# Fitting a nanobody to a loop on a PAAR domain protein

The site on this PAAR domain-containing protein from Enterobacteriaceae is a largely nonpolar loop flanked by strands. The chemical problem is to cover its irregular hydrophobic surface while leaving nearby polar groups a partner or access to water. All structures and binding outcomes here are computational estimates, and none has been measured.

Target: MAKGHYLVMGDRTTCGGRIIEGAEDHQLLGMPVAREGDKVSCGLTPFIYVIQGGILNDTLHGRKLAGTLESFSTCPCKARFISSLPLDTYE

Starting nanobody: EVQLLESGGGLVQAGDSLRLSCAASGRTFSLSAVGWFRQAPGKEREFVAAIDLSSGSTYYADSVKGRFTISRDNAKNTVYLQMNSLKPEDTAIYYCAAEDKRPSLSREDGTLIGYWGQGTQVTVSS

Numbering is sequential along each chain and follows no antibody scheme. The target loop includes L44, T45, P46, F47 and I48, while K39, Y49 and V50 lie in strands. Mutations are always in the binder, and each variant is compared with the running best, initially the starting design.

## A to L at position 33, G to A at position 110

A33 in CDR1 packs against target P46 and F47, while G110 in CDR3 grazes target Y49, V50 and T74. Predicted binding is weaker, and the variant has no reliable pose. Both mutations add bulk near the target, so either could cause crowding.

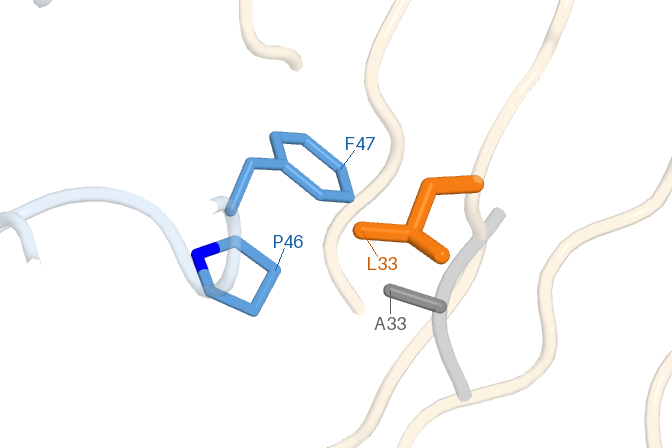
A to L at position 33 beside P46 and F47, with the old side chain gray, the new one orange and target residues blue. Each close-up shows one of several predicted models, with close polar atoms joined by dashes; a bond that most other predictions lack is treated as absent in the text.

## S to N at position 54, E to P at position 108, T to S at position 111

S54 in CDR2 and E108 in CDR3 make no lasting target contact, while T111 rests on target Y49. Predicted affinity is essentially unchanged, and the mutations are not kept. N54 and P108 stay uninvolved, and S111 still meets Y49, suggesting that threonine's methyl group is dispensable.

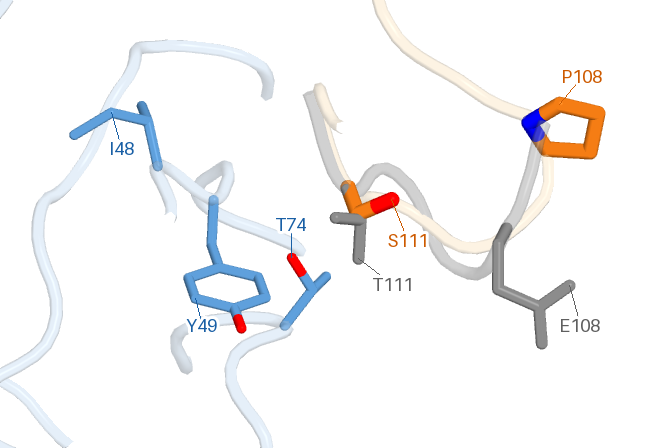
The changes to S111 and P108, with target I48, Y49 and T74.

## G to S at position 35, T to K at position 111

G35 in CDR1 brushes target F47, and T111 lies against target Y49. Predicted affinity decreases, with no dependable pose to inspect. Serine may crowd F47, or the long, charged lysine may suit its spot poorly.

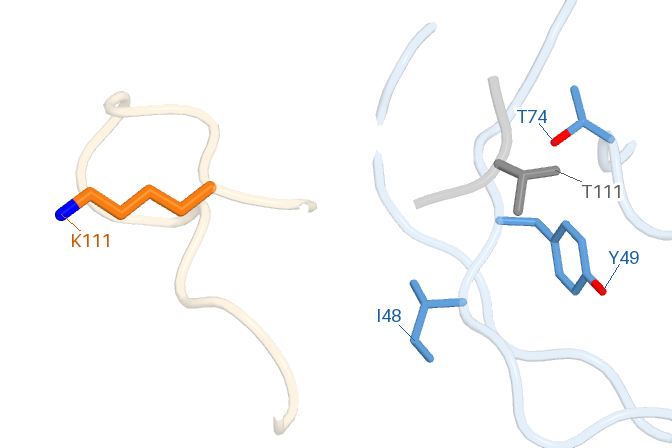
The change to K111, overlaid on the earlier pose, with target I48, Y49 and T74.

## I to F at position 113

I113 in CDR3 packs against target F47. With this single mutation, predicted binding is weaker and the placement uncertain. Phenylalanine keeps the position hydrophobic, so its larger, flat ring is the likely problem.

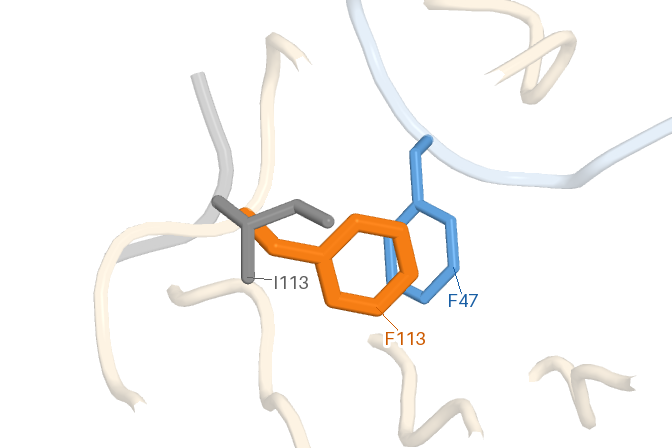
The change to F113, overlaid on the earlier pose, beside target F47.

## P to F at position 103, G to F at position 110

In CDR3, P103 just reaches target K39, and G110 skims target Y49, V50 and T74. Predicted affinity is lower, and no convincing pose emerges. The rings may not fit, and replacing proline or glycine could also reshape the loop.

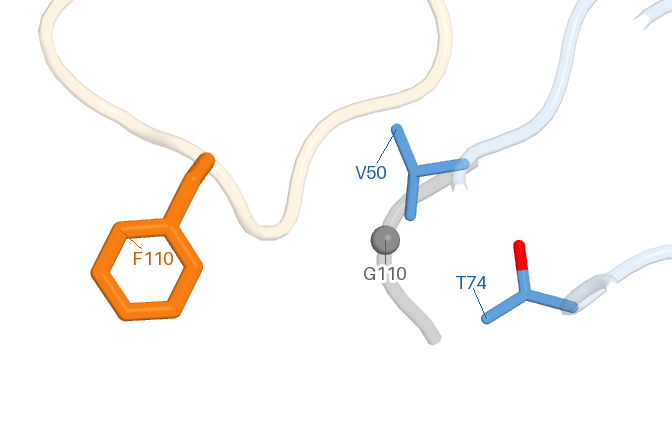
The change to F110, overlaid on the earlier pose, with target V50 and T74.

## V to A at position 34, L to Y at position 112

V34 in CDR1 has marginal contact with target F47. L112 in CDR3 packs against target K39, I48 and V50 and forms a backbone-to-backbone hydrogen bond with I48. Predicted binding is stronger, making this variant the running best.

A34 remains marginal, and Y112 covers the same residues, though the backbone bond no longer appears. A ring could suit this patch of aliphatic side chains, including the lysine stem, but neither mutation can be credited alone.

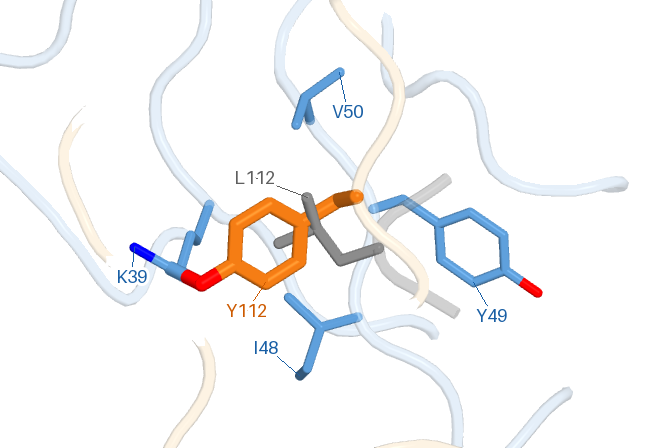
The change to Y112, with target K39, I48, Y49 and V50.

## A to G at position 97, I to L at position 113

At the base of CDR3, A97 lightly touches target F47, which I113 packs against. Predicted affinity decreases sharply, leaving no reliable pose. Leucine has isoleucine's volume but branches differently, so shape may matter here, though glycine could also loosen the loop's base.

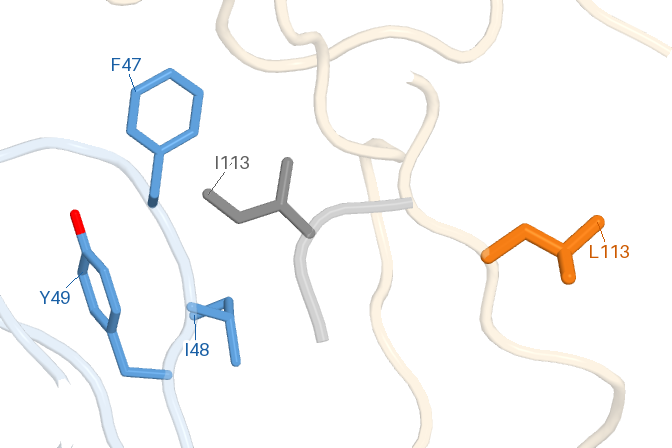
The change to L113, overlaid on the earlier pose, with target F47, I48 and Y49.

## A to L at position 50, R to K at position 107

A50 in CDR2 sits against target P46 and F47, whereas R107 in CDR3 has no persistent contact. Predicted binding is much weaker, and the pose is unresolved. Leucine crowding a methyl-sized space seems likelier than harm from the conservative lysine swap, although the two are not separated.

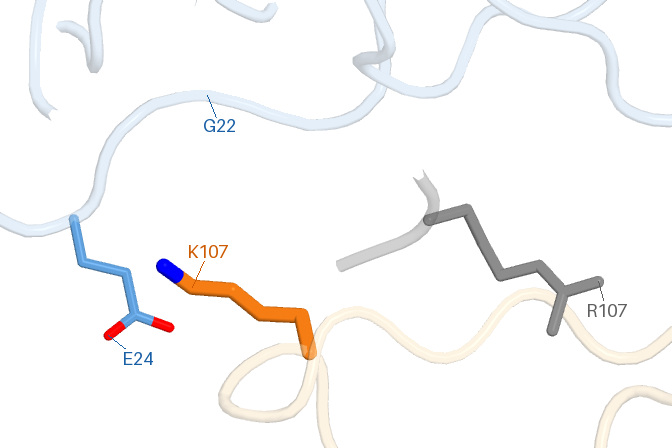
The change to K107, overlaid on the earlier pose, with target G22 and E24.

## S to D at position 104

S104 in CDR3 has no steady partner on the target. Predicted affinity is lower. D104 only grazes target K39, forming no salt bridge, and binder Y112 loses its packing on target V50. The new charge may shift CDR3 without compensating for the lost contact.

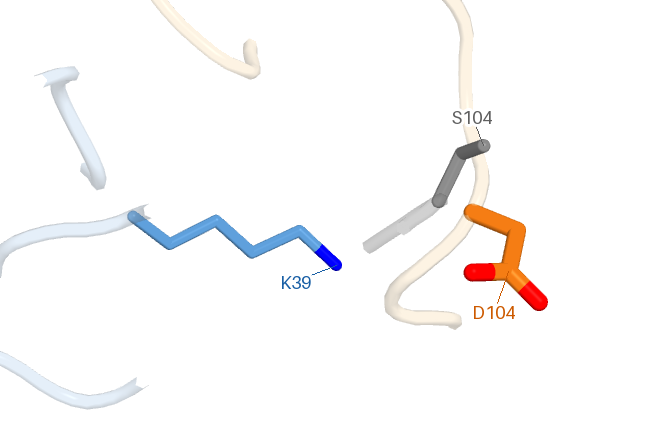
The change to D104, near target K39.

## S to A at position 104, L to Q at position 105, Y to L at position 112

S104 and L105 make no consistent target contact, while Y112 covers target K39, I48 and V50. The variant has far lower predicted affinity and no trustworthy pose. Leucine worked at 112 in the starting design, so the other mutations may contribute, perhaps by disturbing CDR3's fold.

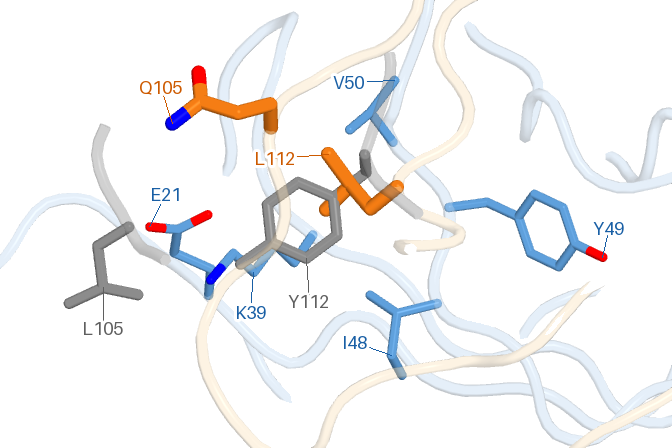
The changes to L112 and Q105, with target E21, K39, I48, Y49 and V50.

## A to F at position 33, G to S at position 35, E to L at position 99

A33 meets target P46 and F47, and G35 brushes the latter. E99 in CDR3 packs against target F47 and I48 and hydrogen-bonds to the I48 backbone. Predicted binding is far weaker, with no settled pose. Leucine's side chain cannot make that bond, and either CDR1 mutation could crowd the target loop.

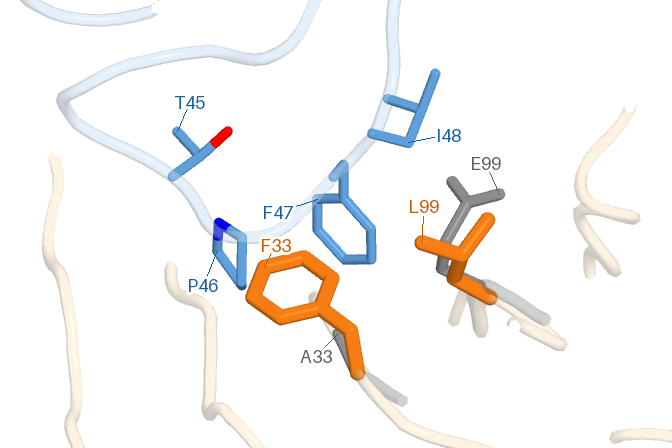
The changes to F33 and L99, overlaid on the earlier pose, with target T45, P46, F47 and I48.

## G to I at position 35, P to N at position 103

G35 and P103 lightly touch target F47 and K39, respectively. Predicted affinity decreases steeply, and the binder has no clear placement. Isoleucine may fill room that F47 needs, while losing proline may relax CDR3.

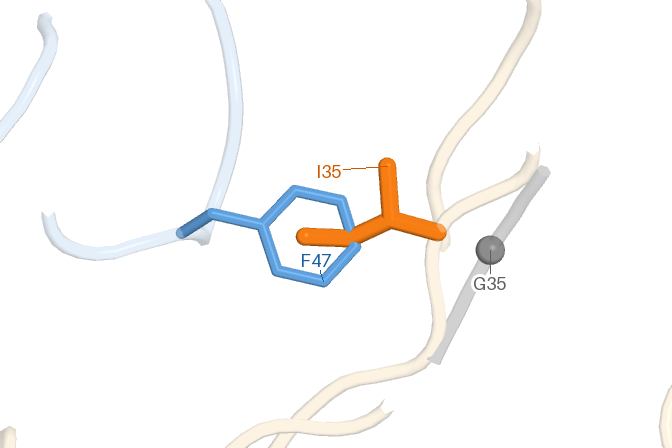
The change to I35, overlaid on the earlier pose, beside target F47.

## Y to F at position 59, E to Q at position 99, Y to I at position 112

Y59 in CDR2 lies across target L44, T45 and P46. E99 contacts target F47 and I48, bonding to the I48 backbone, and Y112 covers target K39, I48 and V50. Predicted affinity increases, and all three mutations join the running best.

The new residues keep those contacts, including the hydrogen bond, and binder P103 now packs against target I48. Shedding two hydroxyls and a charge may make the interface cheaper to bury, though the individual contributions are unknown.

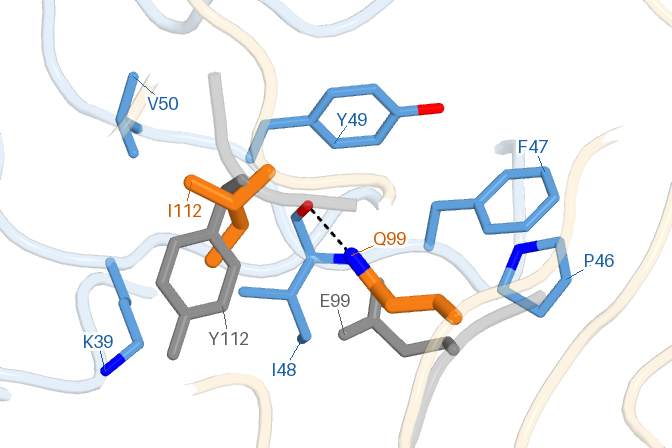
The changes to I112 and Q99, with target K39, P46, F47, I48, Y49 and V50.

## A to S at position 33, A to V at position 50, S to G at position 104

A33 and A50 both contact target P46 and F47, and S104 now grazes target K39. Predicted binding is much weaker, without a credible pose. A buried hydroxyl at 33, extra bulk at 50 or a more flexible CDR3 could each be responsible.

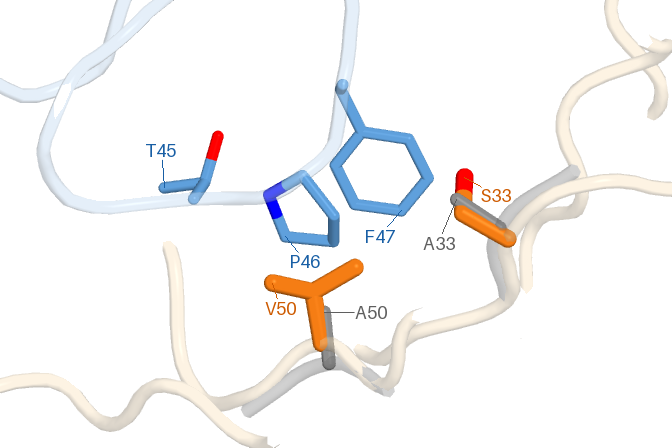
The changes to V50 and S33, overlaid on the earlier pose, with target T45, P46 and F47.

## A to L at position 34

A34 makes only glancing contact with target F47. Predicted affinity is higher, so L34 enters the running best. Its contact is just as faint, which leaves the gain unexplained. This position usually points into the nanobody core, where leucine might better support CDR1.

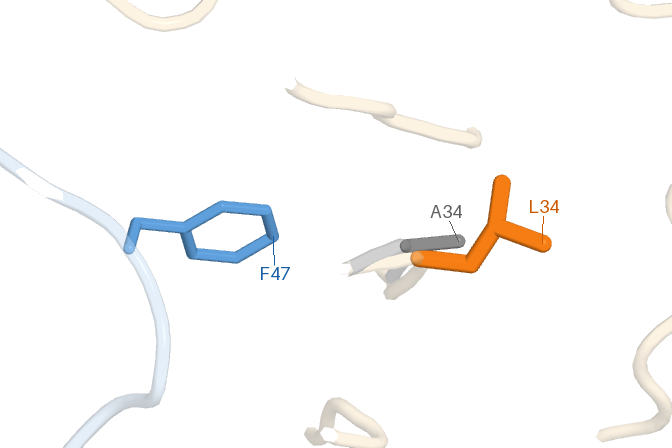
The change to L34, with target F47.

## D to H at position 52, P to L at position 103

D52 in CDR2 rests on target P46. P103 packs against target I48 and hydrogen-bonds through its backbone to target K39. Predicted affinity is far lower.

H52 scarcely reaches P46, and L103 packs against K39 and I48 without the hydrogen bond. Binder E44 gains a salt bridge to target K78, and binder A97 packs against target F47. However, binder A33 loses that ring, and I112 loses target K39 and V50. The binder seems to shift, giving up more than it gains.

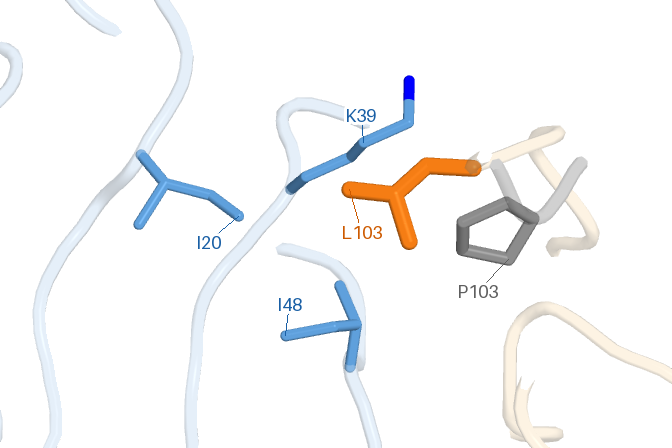
The change to L103, with target I20, K39 and I48.

## S to D at position 55

S55 in CDR2 makes no sustained target contact. Predicted binding stays about the same, and the running best stands. D55 also finds no partner, probably leaving its charge in water.

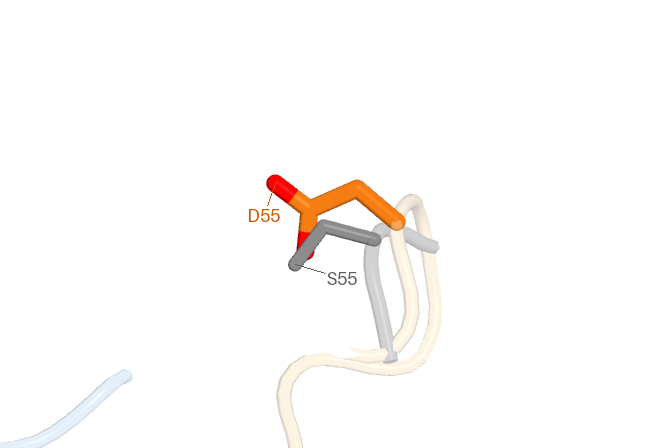
The change to D55, with no target residue close enough to draw.

## The best design overall

The best design carries L34, F59, Q99 and I112. Its predicted binding is far stronger than the starting design's, and its modelled interface is moderately confident.

Final nanobody: EVQLLESGGGLVQAGDSLRLSCAASGRTFSLSALGWFRQAPGKEREFVAAIDLSSGSTFYADSVKGRFTISRDNAKNTVYLQMNSLKPEDTAIYYCAAQDKRPSLSREDGTIIGYWGQGTQVTVSS

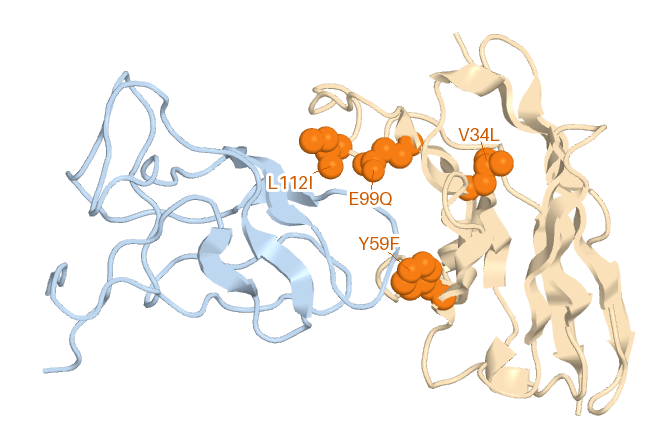
The final complex, with the target pale blue, the binder pale orange and side chains that differ from the start as orange spheres.

## What this target wants from a binder

The predictions favor a close, mostly nonpolar fit around target P46 and F47. Binder A33 and A50 meet both with small side chains, D52 touches P46, and F37 and I113 pack against the phenylalanine. Aromatic F59 covers target L44 through P46, while the binder's own F47 meets target T45 and P76.

Along the adjoining stretch, they favor a polar side chain such as Q99 to bond with the target I48 backbone, and P103 to contact target I48 and K39. Position 112 accommodates several hydrophobic shapes, with I112 finally lying against target K39, Y49 and V50. Leucine is preferred to alanine at 34, probably for internal support.

The clearest mutations to avoid are phenylalanine at 113 and aspartate at 104, each of which lowers predicted affinity alone. Enlarging 33, 35, 50 or 110, or replacing P103, also looks unfavorable, although that evidence comes only from combined mutations.